# Mutating a helical minibinder against an AraC effector-binding domain

The target is an AraC effector-binding domain-containing protein from Enterococcaceae, and the binder is a 67-residue minibinder.

Target sequence: MQLGEVIRVERPAFYVIGKEGKGLAEEGASWVPALWELATKDFEEIEFLVSDQKAEELEFWGLMSDGTNWLEPWQETGRYLAGVQVQTENFPPVGWVRWEMPAMTYLVVKTDEKNLTMMTEKMLMEVLPENNVQLSAAIQERYLPHFKEGEVELFFPVEPLATATVETVE

Starting design: SEATEILRALKEEYNKLKNLTPEQKREAEVLMLIIRIMIARNVTDEDIYKKLEKLKNAIEKVKKEQQ

Folding the sequences together gives this model.
């Protein structure tokens, strides 16, 4: 996927094991990096869960959920999981948390650190409406093995735009 | 950053290696992915340099085994 390219993706349910944290949404830039520190520093503790996968098949995820409403966009507080996608329903080792992500449809864009804010705004204000969809859950972040420095994929879970109900009669 | 430049240099050395086993390839590529995420998410330099050293050692081990 090229930088700035937008694609529609349907994914089945999947599991991520990682380090979970919670905090004020407005302070996410201060508490989220600590989760990535723990997850990357101690990755060897969970590497056995993905040892049968090639490196190019690994997916690292920053998953987000509102602190109160599961998988909703952050409001006052946020939950974040910094981790790796696993292919099995294995229980996480002590100190690690598993999230089960439901089957969802996404609009996905590859961006980088410099363009993150602008691309997020463009997706929400232009691309999603142009595709007649709205967010159905919090935006999620994916890191793939061959990304260049600073690159990230943003996953926008989507559903059809809410519209007035029109009843069709035969 | 200094870590970013060290990683780039190690990636260049890695790309010159030939005849890696799947295990050698996986070890190096997982380390490179981890280090890139650590840099992108502002992990401490101490932890990043520890991983860079592991990557360097993995590359040197491949070179020795192919001599």
């Amino acid at each position: 996927m090229q930088l700035g390219e937008v694609i529609r993706v349907e994914r089945p349910a999947f599991y991520v094991i990682g380090k979970e944290g919670k905090g004020l949404a407005e302070e996410g830039a201060s508490w989220v990096p600590a989760l990535w520190e723990l997850a990357t520093k101690d990755f060897e503790e969970i590497e056995f869960l993905v040892s049968d996968q090639k490196a190019e098949e690994l997916e690292f995820w920053g998953l987000m959920s509102d602190g109160t409403n599961w998988l909703e966009p952050w409001q006052e507080t946020g939950r974040y999981l910094a981790g790796v996608q696993v292919q099995t329903e294995n229980f996480p080792p002590v100190g690690w948390v598993r999230w089960e992500m439901p089957a969802m449809t996404y609009l996905v864009v590859k961006t980088d650190e410099k363009n993150l804010t602008m691309m997020t705004e463009k997706m929400l204000m232009e691309v999603l409406p142009e595709n007649n969809v709205q967010l159905s859950a919090a935006i999620q972040e994916r890191y793939l093995p061959h990304f260049k420095e600073g690159e990230v994929e943003l996953f926008f879970p989507v559903e059809p735009l809410a519209t007035a109900t029109v009843e069709t009669v035969e | 950053s200094e870590a970013t430049e060290i990683l780039r240099a190690l990636k260049e050395e890695y790309n010159k290696l030939k005849n890696l086993t799947p295990e050698q390839k996986r070890e190096a590529e997982v380390l490179m992915l981890i280090i890139r995420i650590m840099i992108a998410r502002n992990v401490t330099d101490e932890d990043i340099y520890k991983k860079l050293e592991k990557l360097k050692n993995a590359i040197e081990k491949v070179k020795k085994e192919q001599q």

The binder's second helix makes most of the interface. Its V30, L33, I34 and I37 rest on a target surface formed by W36, F43, F60, Y143 and P145. Binder R26 and R41 form salt bridges with target E47 and E141, while binder R36 hydrogen-bonds to the backbone of target L144, P145 and F147. The first helix reaches target E149, and the third lies near target E37 and E44.

Every structure here, and every gain, loss or tie, is a computational estimate rather than a measurement. Mutations always refer to the binder, and each variant is compared with the baseline, the best design up to that point.

## 1. I34→F

Following I34→F, the binder is predicted to bind more strongly. This second-helix position touches target T40, F43 and F60 both before and after the change. The larger ring probably fills the space beside the two target phenylalanines better than isoleucine does. F34 is carried forward.

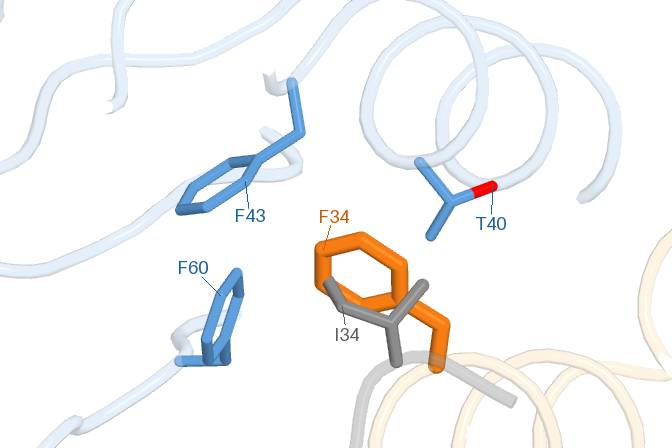
I34→F beside target T40, F43 and F60, with the old side chain gray, the new one orange and target residues blue. Here and below, any dashes link polar atoms that lie close in one sampled model; the text counts only contacts that most of the models share.

## 2. L7→I, F34→H, N42→F, K51→R

Introduced together, L7→I, F34→H, N42→F and K51→R sharply impair predicted binding. The variant has no reliable placement, so its contacts cannot be read. A polar histidine may suit target F43 and F60 poorly, but the other mutations could also be responsible. The baseline stays.

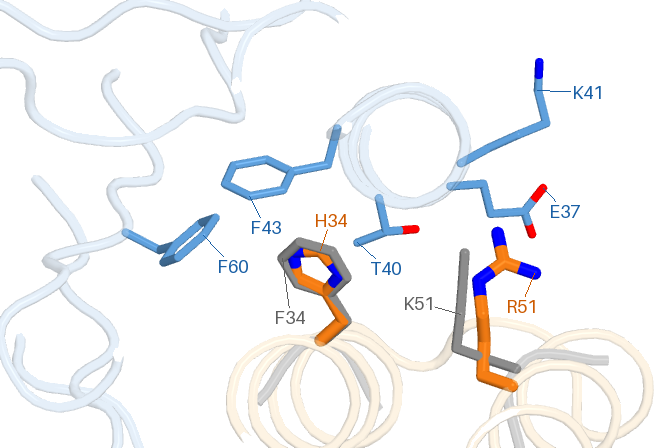
F34→H and K51→R with target E37, T40, K41, F43 and F60.

## 3. L7→S, E29→D, I37→L, R41→K

The set L7→S, E29→D, I37→L and R41→K falls far below the baseline in the prediction and is dropped. In the baseline, binder I37 fits against target W36, F60 and Y143, and binder R41 pairs with target E141. With the variant's position uncertain, the loss cannot be traced to either site.

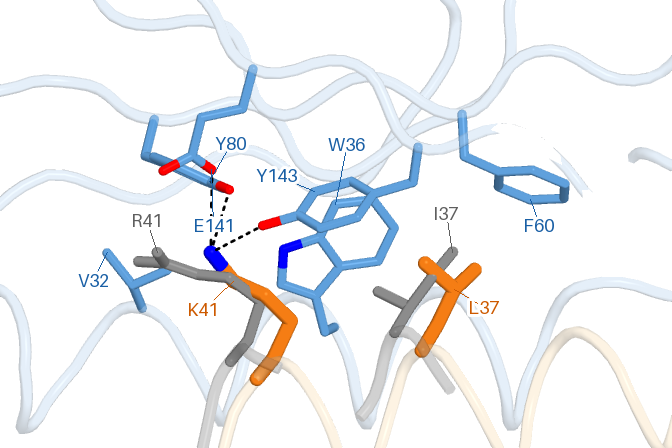
R41→K and I37→L near target W36, F60, E141 and Y143.

## 4. A40→L, N42→G, D47→S

The binder with A40→L, N42→G and D47→S is predicted to outbind the baseline. On the second helix, A40 reaches only target G150, whereas leucine extends to E113 and Y143 as well. On the third, serine replaces an aspartate that sits unfavorably close to target E37, and hydrogen-bonds to that glutamate. Loop position 42 stays marginal. Added packing and relieved repulsion are both plausible causes, and all three mutations are kept.

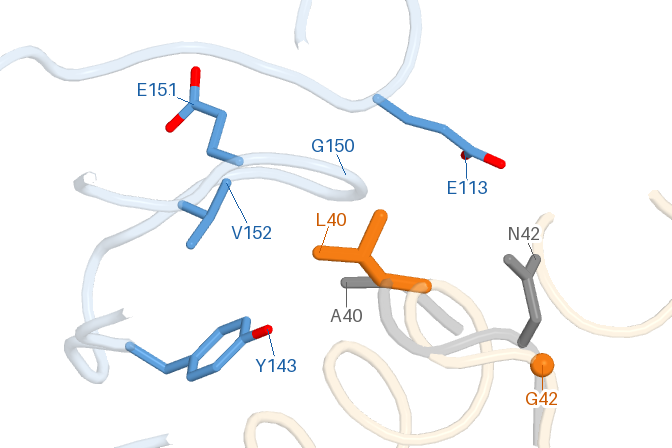
A40→L and N42→G with target E113, Y143, G150 and V152.

## 5. R26→F, L33→A, R36→K, T44→K

Together, R26→F, L33→A, R36→K and T44→K strengthen predicted binding. Position 26 trades its salt bridge to target E47 and its backbone hydrogen bonds for a ring lying against target E47, V50, S51, A55 and L58. Binder A33 still meets target F60 and P145, and binder K36 keeps the hydrogen bonds to the backbone of target P145 and F147. Binder K44 has no lasting partner.

Binder F34 also gains target W36 and A39, perhaps because the helix settles closer. No mutation can be credited alone, and all four enter the baseline.

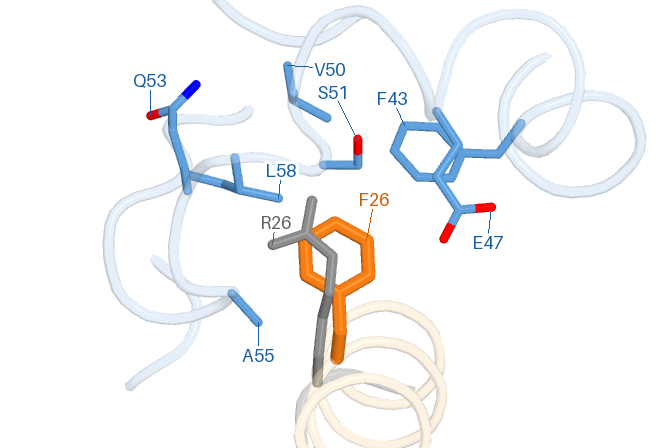
R26→F among target E47, V50, S51, A55 and L58.

## 6. F34→M, R41→S, G42→M, K51→E

Following F34→M, R41→S, G42→M and K51→E, predicted binding is much weaker, and the model cannot place the binder dependably. The set removes both the ring against target F43 and F60 and the charge paired with target E141. Either loss could matter, and the variant is discarded.

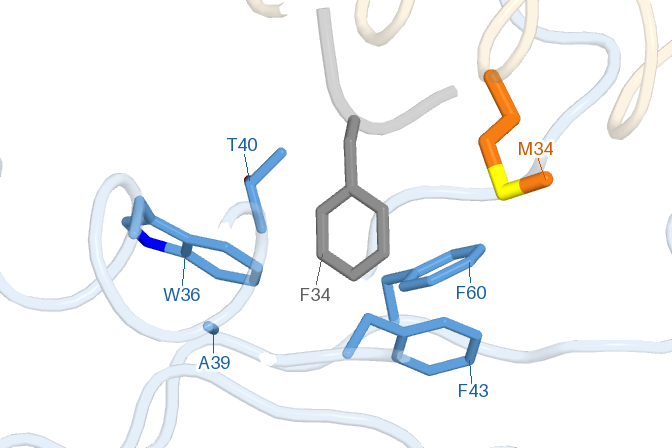
F34→M, laid onto the earlier design's pose, with target W36, A39, T40, F43 and F60.

## 7. E29→V, A33→G, K36→E

Swapped into the baseline, E29→V, A33→G and K36→E severely reduce predicted binding. Binder E36 loses the hydrogen bonds to the backbone of target P145 and F147 and brings a negative charge near target E149. Binder G33 only grazes target F60, and glycine may loosen the helix. Binder V29 removes a like-charge approach to target E56 and touches A55 and P145, but any benefit appears outweighed. None is kept.

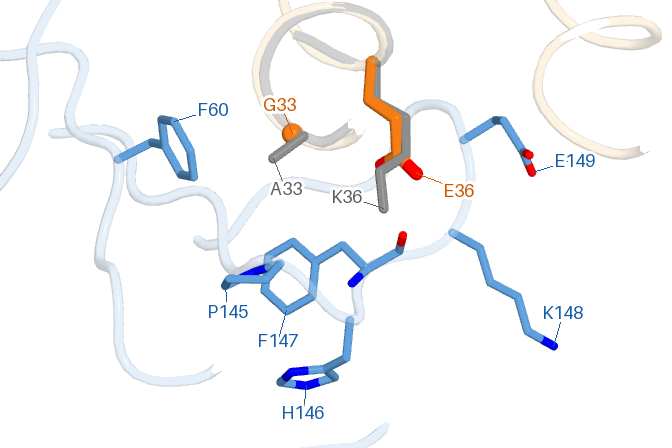
K36→E and A33→G near target F60, P145, F147 and E149.

## 8. T4→S

T4→S matches the baseline in the prediction. On the first helix, threonine leans against target E149 and serine hydrogen-bonds to it, while binder R8 loses its salt bridge to the same glutamate. These changes may offset one another, and T4 remains.

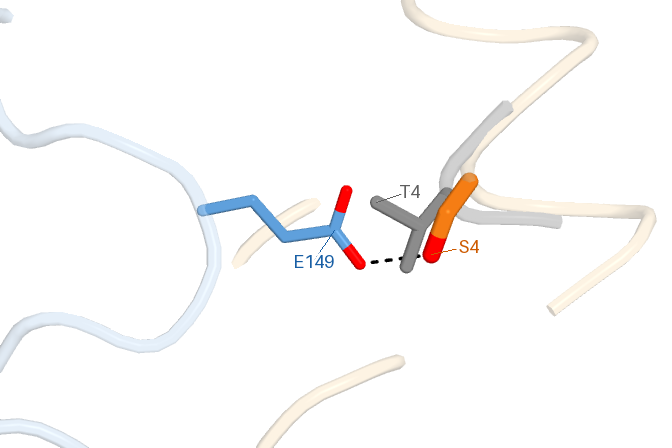
T4→S beside target E149.

## 9. F34→L, R41→W, G42→H

The binder with F34→L, R41→W and G42→H is expected to bind about as well as the baseline. Leucine keeps the ring's partners except target A39. Tryptophan gives up the salt bridge to target E141, but lies against target V32, P33, W36 and Y80 and hydrogen-bonds to Y80 and Y143. Histidine hydrogen-bonds to target E113. The new contacts may compensate for those lost, and the baseline stands.

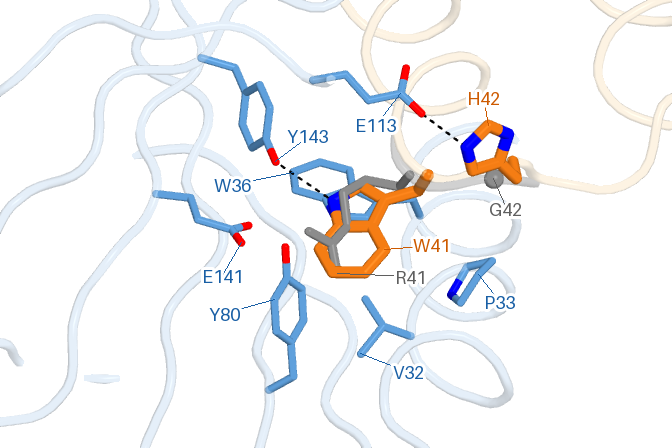
R41→W and G42→H with target V32, P33, W36, Y80, E113 and Y143.

## 10. S47→H

S47→H leaves predicted binding essentially unchanged. Histidine stays against target E37 but lacks serine's hydrogen bond, suggesting that this bond contributes little. S47 is retained.

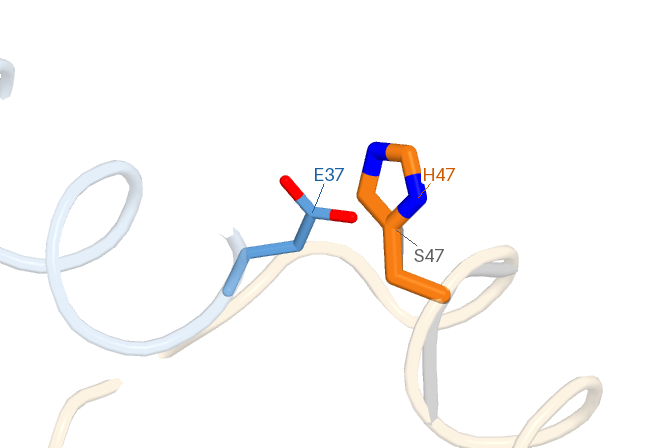
S47→H beside target E37.

## 11. T4→S, L7→N, F26→W

Following T4→S, L7→N and F26→W, the binder is predicted to bind about as strongly as before. Tryptophan keeps the phenylalanine's partners, adds target F43 and hydrogen-bonds to the backbone of target Q53. Binder S4 again bonds to target E149, while position 7 loses its faint contact there. The larger ring seems to fit without a net advantage, so the baseline is unchanged.

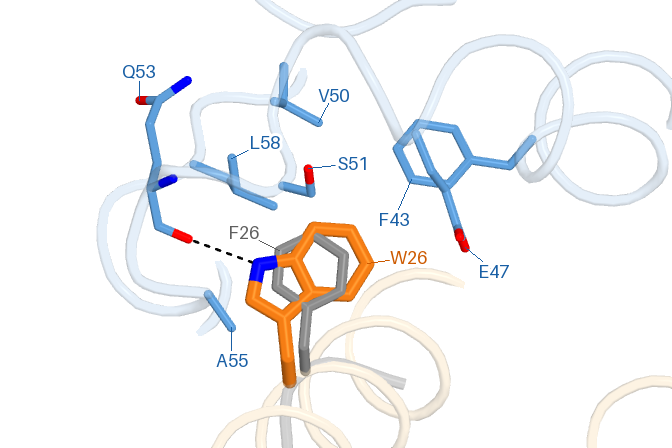
F26→W among target F43, E47, V50, Q53, A55 and L58.

## 12. F26→N, K36→N, M38→L

In combination, F26→N, K36→N and M38→L impair predicted binding. Binder N26 retains only target A55 from the ring's patch. Binder N36 hydrogen-bonds to the backbone of target G150 in place of P145 and F147, and position 38 shifts from target T40 to W36. Both asparagines are plausible causes, and the set is dropped.

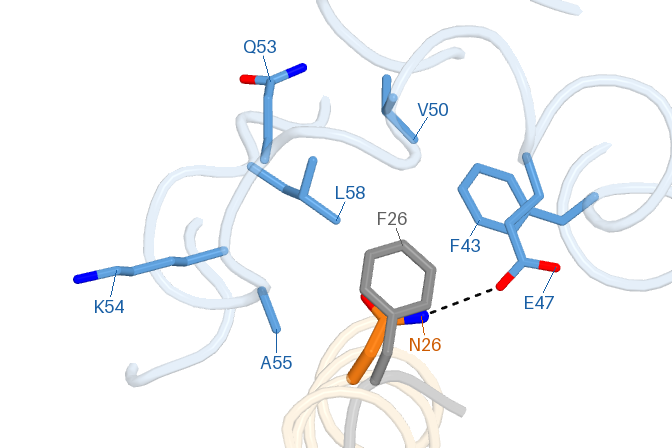
F26→N near target E47, V50, A55 and L58.

## 13. K36→L

K36→L underperforms the baseline in the prediction. Leucine touches target K148 and E149, but its side chain cannot donate hydrogen bonds to the backbone of P145 and F147. As the only mutation, it suggests that this target loop prefers a long, positive donor to hydrophobic contact. K36 stays.

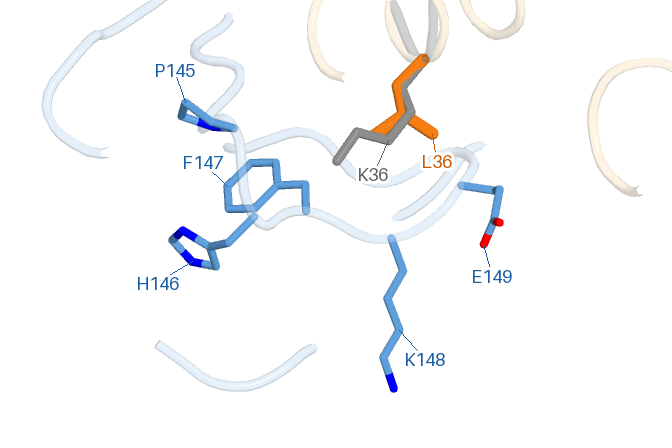
K36→L at the target loop spanning P145 to E149.

## 14. R41→K

The binder with R41→K matches the baseline's predicted binding. Like arginine, lysine lies along target W36 and pairs with target E141. This mutation alone is therefore unlikely to explain the loss in variant 3, although that variant has an earlier baseline. R41 remains.

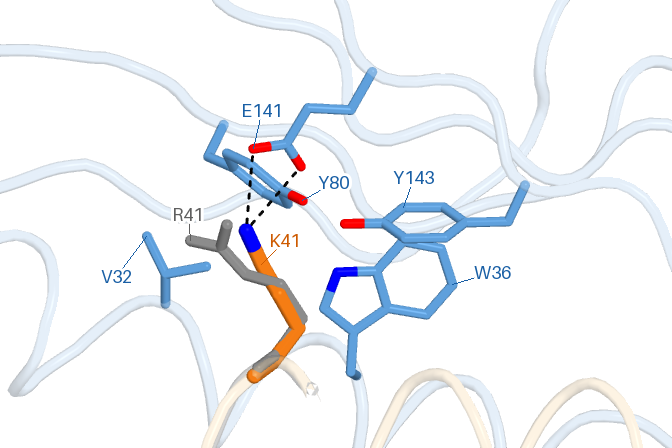
R41→K with target W36, E141 and Y143.

## 15. F26→Y

F26→Y leaves predicted binding about level. Tyrosine keeps target A55 and L58 and adds K54, but leaves E47, V50 and S51. The site appears to accept different aromatic rings in somewhat different positions. F26 is retained.

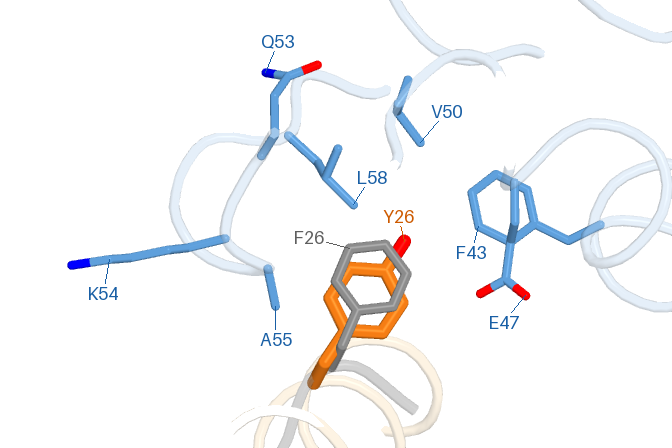
F26→Y among target E47, V50, K54, A55 and L58.

## 16. R8→E, V30→I, K54→R

Following R8→E, V30→I and K54→R, predicted binding is much as before. Binder I30 adds target A55 and F60 to valine's contact with F43. Binder E8 loses the salt bridge to target E149, while binder R54 preserves the one to target E44. The effects may be small or may cancel, and the baseline holds.

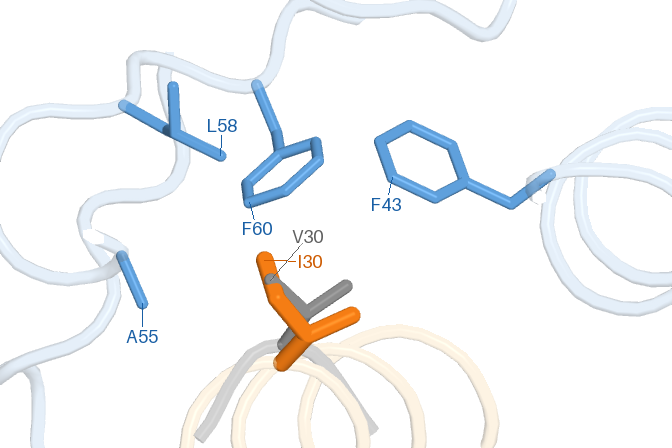
V30→I with target F43, A55, L58 and F60.

## 17. R41→L

Swapped into the baseline, R41→L weakens predicted binding. Leucine still touches target W36 but cannot pair with target E141. Lysine keeps that salt bridge and tryptophan makes other bonds and contacts, so the likely problem is losing the bridge with nothing in return. R41 stays.

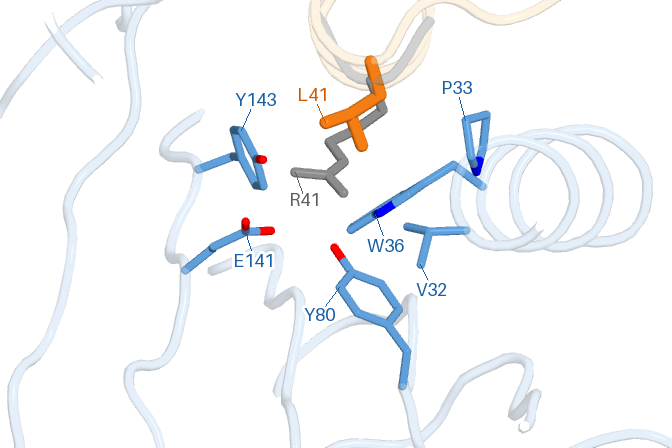
R41→L near target W36, Y80, E141 and Y143.

## 18. K36→L, I37→L, V43→H

The set K36→L, I37→L and V43→H ranks far below the baseline in the prediction, with no trustworthy bound arrangement. K36→L alone costs less, so altering binder I37 among the target's aromatics, or binder V43 beside target P33 and E37, probably adds to the damage. I37→L also appears in variant 3 but is never tested alone. The set is discarded.

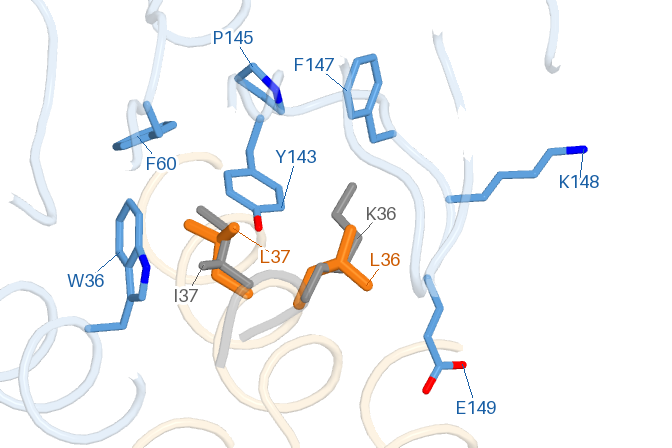
K36→L and I37→L with target W36, F60, Y143, P145 and F147.

## 19. K36→R, M38→Q, L40→I, G42→Y

The binder with K36→R, M38→Q, L40→I and G42→Y is predicted to bind far more weakly than the baseline, and its placement is unresolved. Arginine serves at position 36 in earlier baselines, which points toward the other mutations. Isoleucine may fit poorly by target Y143, or tyrosine may strain the binder's loop, but no contacts are available to decide. The baseline is kept.

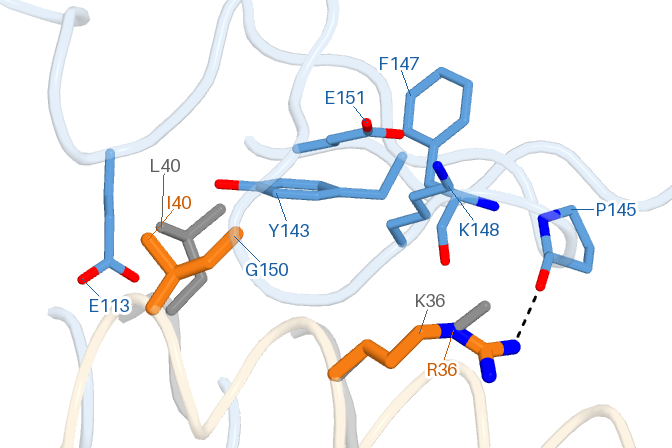
L40→I and K36→R with target E113, Y143, P145, F147 and G150.

## The final design

The best design is variant 5, which carries R26→F, L33→A, I34→F, R36→K, A40→L, N42→G, T44→K and D47→S. It is predicted to bind far better than the starting design, with a confidently modelled interface.

Final sequence: SEATEILRALKEEYNKLKNLTPEQKFEAEVLMAFIKIMILRGVKDESIYKKLEKLKNAIEKVKKEQQ

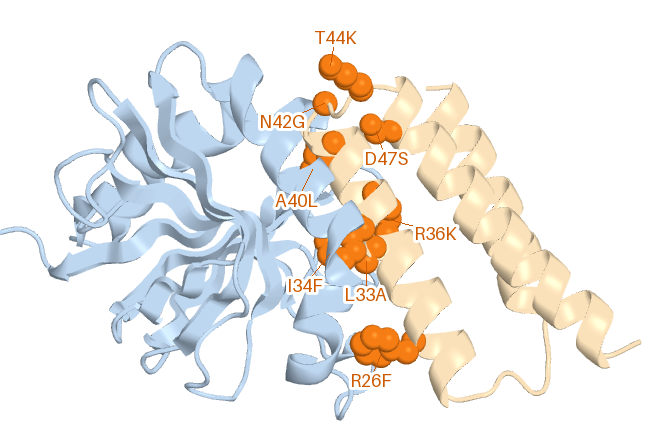
The final complex, with the target pale blue, the binder pale orange and side chains that differ from the start as orange spheres.

## What the predictions favor for this target

The binder's second helix carries the interface. The predictions favor phenylalanine at position 34, against target F43 and F60, and an aromatic ring at 26, by target A55 and L58. Binder A33, I37 and L40 complete the hydrophobic face, although their separate contributions are untested.

Position 36 favors lysine or arginine, which can hydrogen-bond to the backbone of target P145 and F147. Position 41 favors a positive side chain that reaches target E141, with tryptophan a possible alternative seen only alongside other mutations. At the edges, serine and histidine do equally well at position 47, as do threonine and serine at 4.

The clearest changes to avoid are leucine at 36 or 41, since each lowers predicted binding on its own. Combined mutations also caution against an acidic residue at 36 or 47, near target E149 and E37 respectively, and against replacing the rings at 26 and 34 with smaller polar side chains.